# Tuning a minibinder against a NUDIX protein

The target is a NUDIX domain-containing protein from Actinomycetota, and the sequence used here may be just one domain of it.

Target sequence: MDETTNDQGAPAATPTLGVGAIVVRDGHLLMVRRAQEPALGLWSIPGGKVERSEYLADALRREVQEETGLEVDVGELAGFFEVIGDGTHYVIMDFLATYTGAEEPRPGDDVDRARWVPLDDIASLDCTPRFVELLTAWGVL

Starting binder, 79 residues: MSKKLEQLIQLLKLLKKVFEDDPDAVEMAQRMIDFIEKNPDVDLESLMEVADSYPPDDIAAPRIKEAFVLLFKRLEKSQ

A model of the two together, with the target as the first chain:
Amino acid sequence: MDETTNDQGAPAATPTLGVGAIVVRDGHLLMVRRAQEPALGLWSIPGGKVERSEYLADALRREVQEETGLEVDVGELAGFFEVIGDGTHYVIMDFLATYTGAEEPRPGDDVDRARWVPLDDIASLDCTPRFVELLTAWGVL
Amino acid sequence: MSKKLEQLIQLLKLLKKVFEDDPDAVEMAQRMIDFIEKNPDVDLESLMEVADSYPPDDIAAPRIKEAFVLLFKRLEKSQ
Repeated sequence: MDETTNDQGAPAATPTLGVGAIVVRDGHLLMVRRAQEPALGLWSIPGGKVERSEYLADALRREVQEETGLEVDVGELAGFFEVIGDGTHYVIMDFLATYTGAEEPRPGDDVDRARWVPLDDIASLDCTPRFVELLTAWGVL
Repeated sequence: MSKKLEQLIQLLKLLKKVFEDDPDAVEMAQRMIDFIEKNPDVDLESLMEVADSYPPDDIAAPRIKEAFVLLFKRLEKSQ
């Protein structure tokens, strides 16, 4: 492979921006299980990449609706963190959000489970790396 | 410098990297960092005056302001 690195002019250090929604209702956290790589089969909060011409709150509402079918109100930024590895760099911002409707979550195409998970049960799930650590540090858990 | 101010500066530094190809947004974020470093008792209104004095031409600067305001308000409530 004599040209495997010739396209390395792309800015490998430029992070991709993502958002996640922390929705707590009645002692339960809205969670999804990933149906695709990376992190296939791991639980996290709903979220995804911010599109080029999209405000952060709009990205968050869109991802929650796509992955769970729920419409949320976006609140304060609870925390942020980086994910670095395998030639990728993500900056993830996790916002508090609220859901006051009556619908149950339904998984979208990118996830295969969407559930209200009791806060005490989260540690027993296979979550994405540092999930419990970060939410604990931010006062959610 | 307080841990709250350090978190605000860290967010701004990360977002400068995310939007590195927008020099106006990068300069705005750097001016906010510089202001915080010189004014440890800064309030949100003063910071927004600094940010709004720089005329950004795209969507990157509003996204930085959006994230910053929402973190600032969260950290004020951490008492």

The site is a largely hydrophobic strand surface made of target L17, L77, F80, V91, M93 and F95, bordered by P15, Y55, L56 and the acidic E76 and E82. The binder covers it with helices 1 and 4. Every structure and outcome here is predicted, and no affinity has been measured. Each round modifies the running best, initially the starting binder.

## Helix 1 and the middle of helix 4

Round 1 is L11Q/V18M/L71F, which, from what the model says, likely diminishes binding sharply. No reliable pose emerges. Originally, binder L11 and L71 share target L77 and F80, while binder V18 sits against target P15, L17 and V91. A polar amide and two larger side chains may disrupt that fit, but their effects cannot be separated.

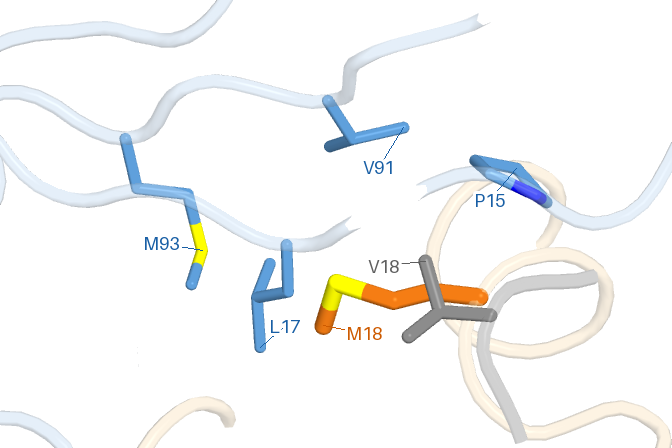
V18M overlaid on the earlier pose near target P15, L17, V91 and M93, with the old side chain gray, the new one orange and target residues blue. These views use one predicted model apiece and draw its polar contacts as dashes; a bond that most other predictions lack is treated as absent in the text.

If E66I/K77H is made in round 2, the binder is predicted to bind much worse. Binder E66 hydrogen-bonds to the backbone of target L56 and A57, which isoleucine's side chain cannot do, and I66 rests on target Y55 instead. Binder H77 only grazes target E76, where lysine made a salt bridge. The backbone hydrogen bond between binder L70 and target L77 also disappears, so several polar anchors go together.

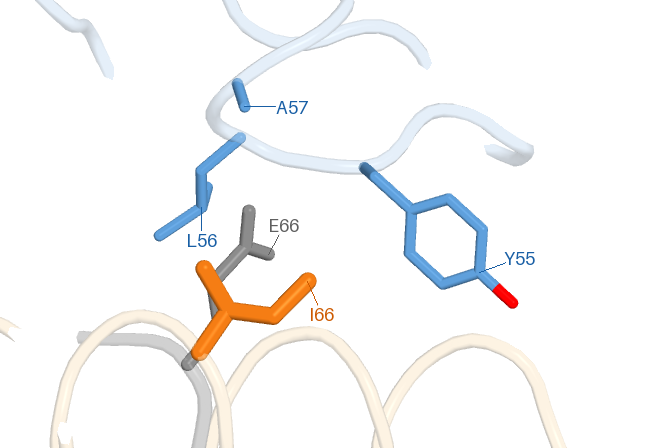
E66I beside target Y55, L56 and A57.

Following L15K/K17I in round 3, predicted binding is greatly reduced, and the model cannot place the binder with confidence. Binder L15 normally lies on target M93, and binder K17 on target P15. Putting a charge against methionine is a plausible problem, although the isoleucine may contribute too.

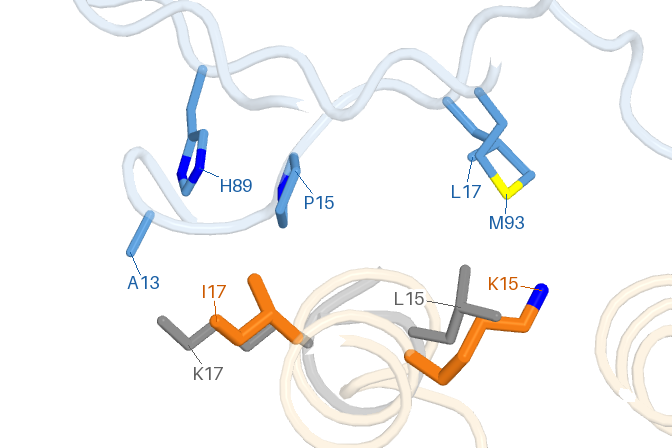
L15K/K17I overlaid on the earlier pose near target P15, L17 and M93.

Round 4 tries L11M/K17R, and the computed consequence for complex formation is a large loss. Binder R17 touches target P15 just as lysine did. Binder M11 keeps target F80 but trades L77 for M93. Both substitutions are conservative, so side-chain shape may matter here as well as chemical class.

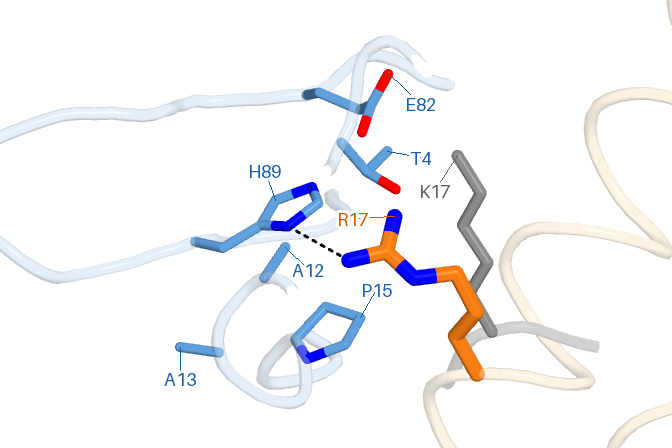
K17R with target P15, E82 and H89.

With the E66W/A67T variant of round 5, binding is expected to fall far below the running best. Like isoleucine, binder W66 lies on target Y55 and gives up glutamate's hydrogen bonds to the target backbone. Binder residue 67, now larger and branched, contacts target L56 instead of M93. Extra bulk does not appear to replace the lost polar contacts.

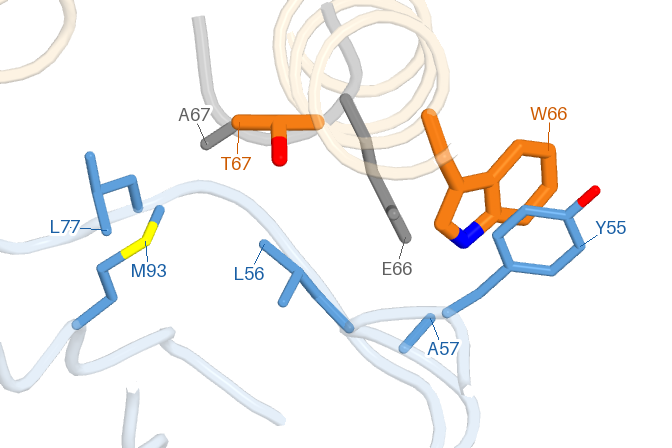
E66W/A67T among target Y55, L56, A57 and M93.

## The strand around target E76 and L77

If L14M/R74D is made in round 6, binding is likely to be much poorer. Binder M14 retains target F80 and E82 and adds V91. Binder R74 had reached across target E76, L77 and L96 and hydrogen-bonded to the backbone of W138. The short aspartate loses that reach and puts negative charge next to target E76, making repulsion a reasonable suspect.

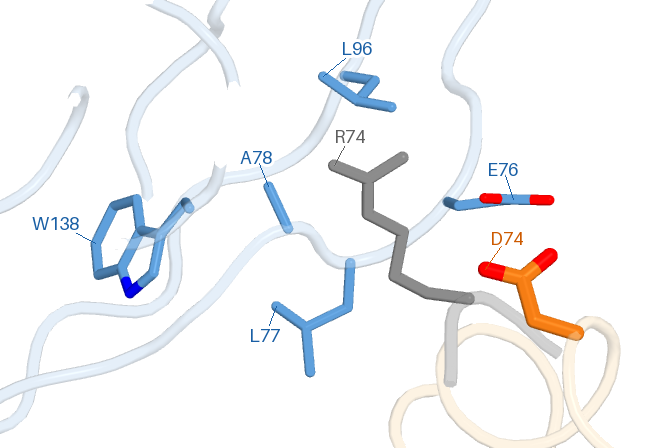
R74D with target E76, L77, L96 and W138.

Round 7 brings L11K/L70V, which the model says likely weakens binding greatly. The pose shifts. Binder K11 leaves target L77 and F80 for a salt bridge with E82. Binder V70 touches target L77 and G79, but lacks leucine's contacts with E76 and F95 and its backbone hydrogen bond to L77. The new ion pair seems a poor trade for the original packing.

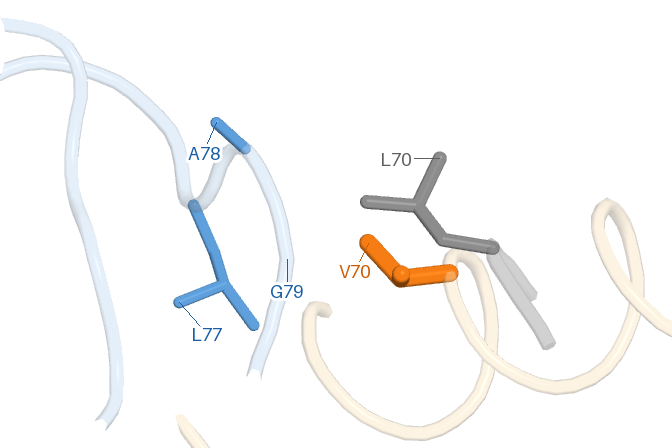
L70V near target L77, A78 and G79, with the old binder overlaid on the new pose.

With E66V/A67S/R74D in round 8, the binder is predicted to bind far worse. Binder V66 loses the hydrogen bonds to target L56 and A57 and only brushes Y55, while binder S67 contacts target L56 instead of M93. Binder D74 finds a hydrogen bond to the backbone of target L77, but again sits close to the like-charged E76. Two suspected liabilities from earlier rounds thus recur.

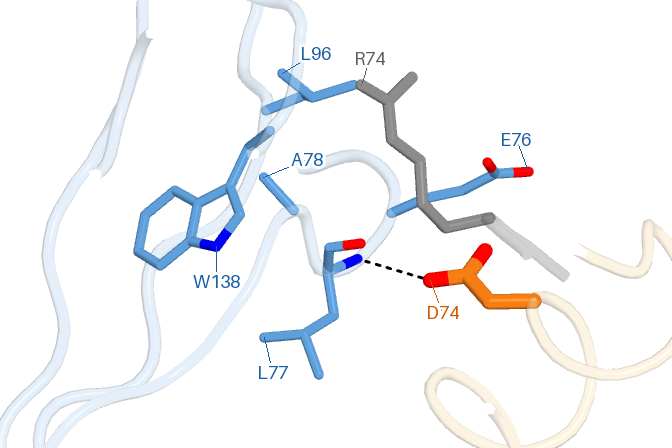
R74D beside target E76, L77 and W138.

Following L15I/R74M in round 9, modelled binding drops steeply, with no dependable pose. Isoleucine moves the branch point of the binder side chain that lay on target M93. Methionine avoids aspartate's charge, but cannot reproduce arginine's hydrogen bond to target W138. Either could be responsible.

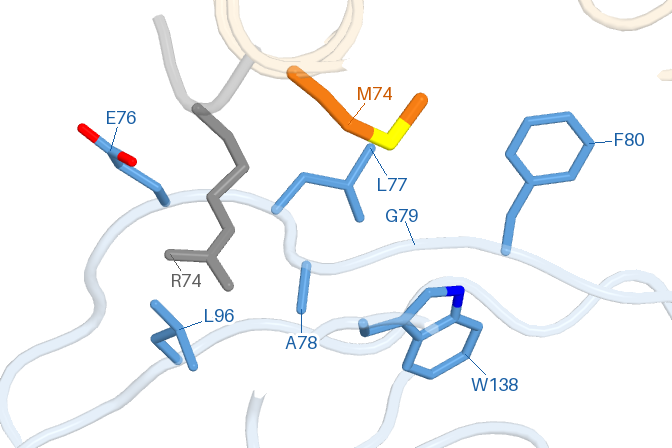
R74M with target E76, L77, L96 and W138.

## Along helix 4, from target S53 to F80

Round 10 tries I59L/L71Y, and the predicted consequence is a gain in binding. Binder L59 keeps target Y55 and adds S53, and binder E66 now touches Y55 too. Binder Y71 occupies leucine's place on target L77 and F80, where an aromatic ring could offer a broader packing surface. Neither substitution can be credited alone, and both carry forward as the running best.

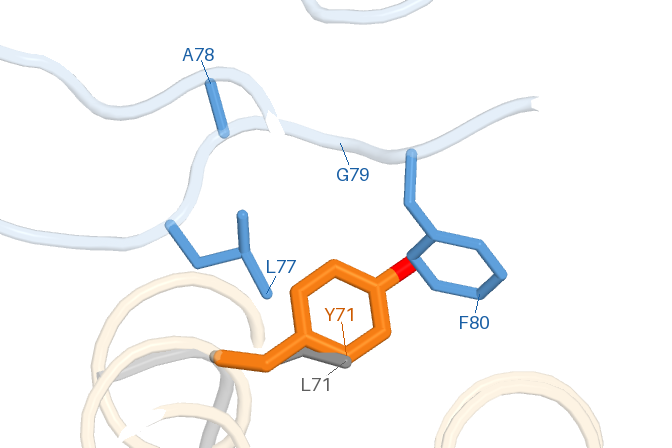
L71Y against target L77 and F80.

With the L59P/R63K/Y71Q variant of round 11, binding is expected to decrease sharply relative to the running best. Binder P59 has no stable target contact. Binder K63 exchanges arginine's packing on target Y55 and L56 for a hydrogen bond to the backbone of R52, and binder Q71 keeps target L77 but loses F80. Thinner packing at both ends of the site probably explains the decline.

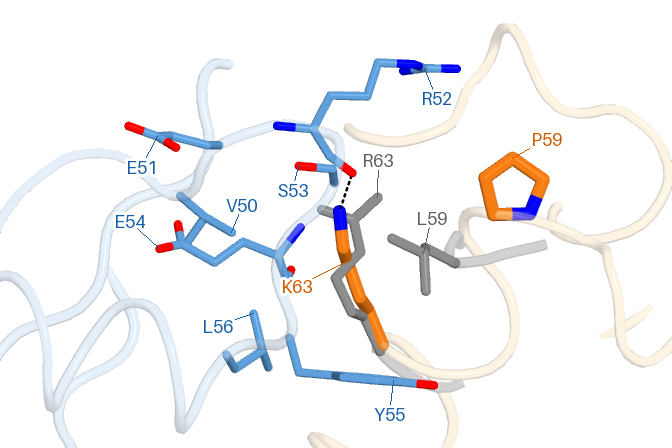
R63K/L59P near target R52, S53, Y55 and L56.

If E20Q/L59V/R74P is made in round 12, binding is likely to be far weaker. Binder Q20, in the loop after helix 1, preserves the hydrogen bond to target T14, while the shorter V59 only skims target R52 and S53. Binder P74 touches just target E76, losing L77 and W138. Proline may also distort helix 4, consistent with binder L70 losing its backbone hydrogen bond.

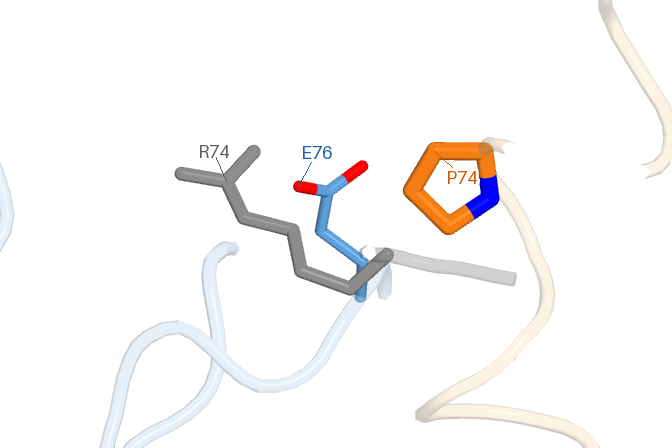
R74P beside target E76, with the old binder overlaid on the new pose.

Round 13 is Q10V/L70A/K73A, which, going by the model, likely diminishes binding, though less severely than the preceding losses. Binder V10 still meets target F80. Binder A70 retains target E76, L77 and F95, including the backbone hydrogen bond, while binder A73 has almost no contact with E76. The alanines may simply bury less surface against the same partners.

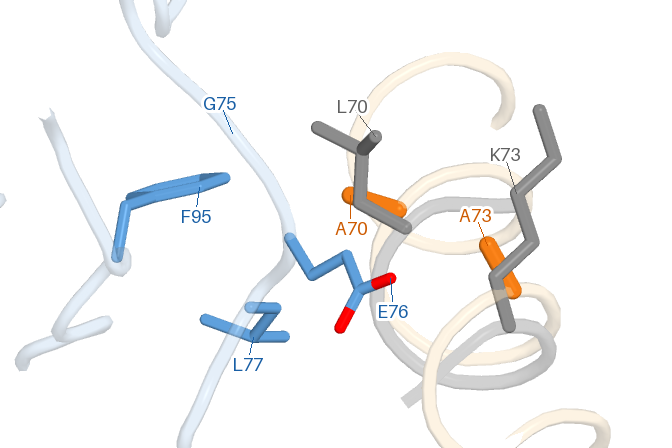
L70A/K73A with target E76, L77 and F95.

With R63Q/K77E in round 14, the binder is predicted to bind much worse. Binder Q63 keeps target L56, loses Y55 and hydrogen-bonds to the backbone of E54. Binder E77 turns a salt bridge with target E76 into a like-charge encounter, and binder K73 loses its contact there too. The charge reversal is the likelier cause, though it is not tested alone.

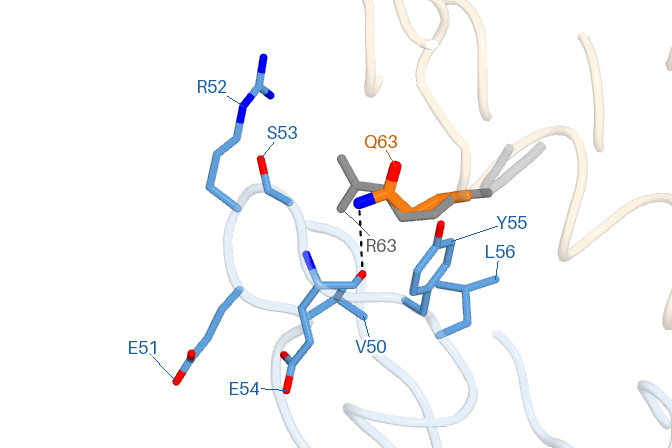
R63Q near target E54, Y55 and L56.

Following L59Q/P62A/R63T in round 15, predicted binding is enhanced. Binder Q59 keeps target S53 and T63 keeps target L56, but both let go of Y55, which binder A62 touches only lightly compared with proline. The contacts do not explain the gain, although alanine generally suits a helix better than proline. All three substitutions join the running best.

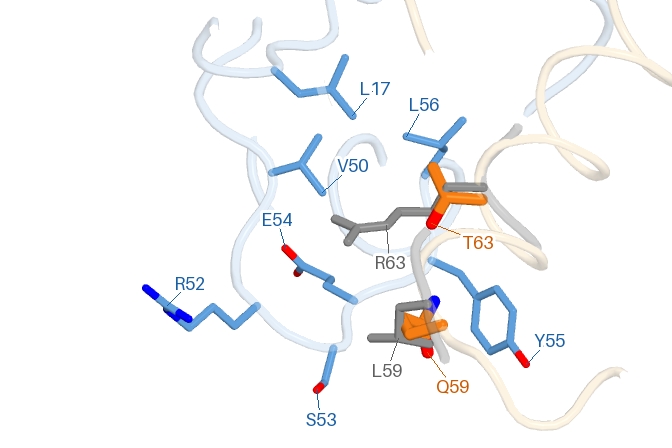
R63T/L59Q with target S53, Y55 and L56.

## The patch around target F80

Round 16 tries Q10K/Y71F, and the computed result is a large loss of binding. Binder K10 stays on target F80, and binder F71 on target L77 and F80. However, binder L11 moves from target L77 to M93, while binder L15 and A67 lose M93. The added charge or the missing hydroxyl may unsettle the packing, but no hydrogen bond from the tyrosine is seen that would explain it.

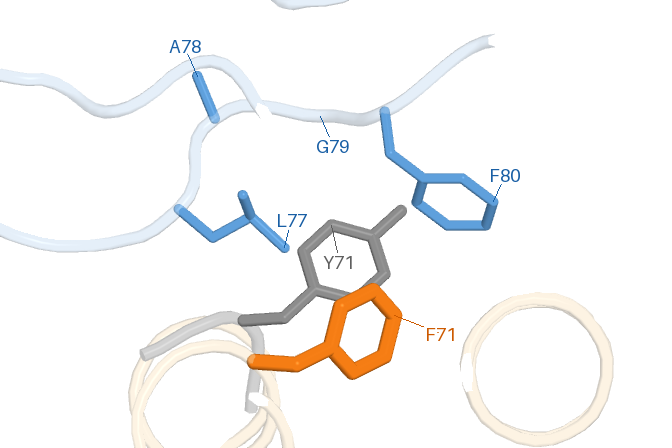
Y71F against target L77 and F80.

With the L14M/Y71W variant of round 17, binding is expected to fall well below the running best. Binder M14 again adds target V91, and binder W71 keeps target L77 and F80. Once more, binder L11 switches from target L77 to M93 and binder L15 loses M93. The longer and bulkier side chains may displace their neighbours.

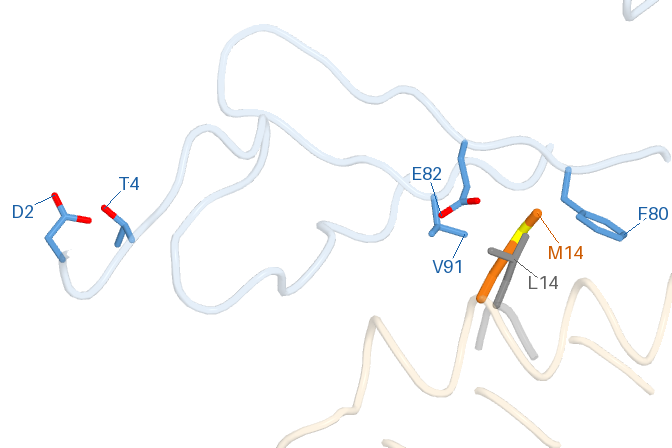
L14M with target F80, E82 and V91.

## What the target wants

The best design overall comes from round 15. It carries I59Q/P62A/R63T/L71Y relative to the start, is predicted to bind better, and has a confidently modelled interface.

Final binder: MSKKLEQLIQLLKLLKKVFEDDPDAVEMAQRMIDFIEKNPDVDLESLMEVADSYPPDDQAAATIKEAFVLYFKRLEKSQ

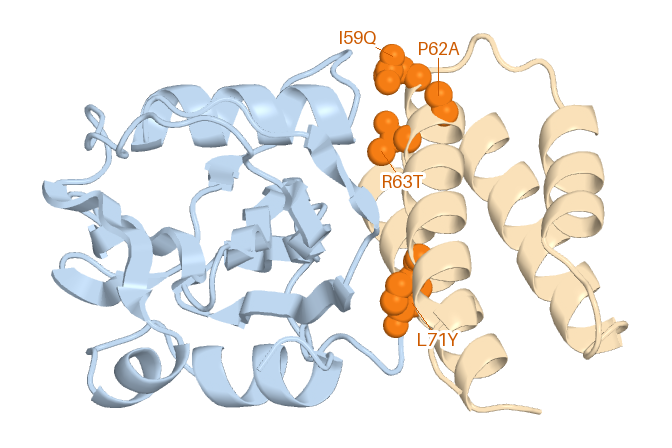
The whole final complex, with the target pale blue, the binder pale orange and side chains that differ from the start as orange spheres.

Every round changes several residues, so these preferences are inferences. The predictions favor keeping binder L11, L14, L15 and V18 as a hydrophobic face over target L77, F80, M93 and V91. Every variant in which binder residue 11 loses target L77 fares much worse. On helix 4, they favor a small A67 against target M93, L70 against target F95 with its backbone bonded to L77, and Y71 over target L77 and F80. Aromatic character alone seems insufficient at 71, since the phenylalanine and tryptophan variants score poorly in the model.

Around that core, the predictions favor binder E66 for hydrogen bonds to the target L56 and A57 backbone, R74 for its reach to target W138, and K73 and K77 beside target E76. Binder positions 59, 62 and 63 have room for change, with glutamine, alanine and threonine the preferred combination. They disfavor lysine at binder positions 11 and 15, hydrophobic replacements for E66, acidic residues facing target E76, and proline at binder positions 59 and 74.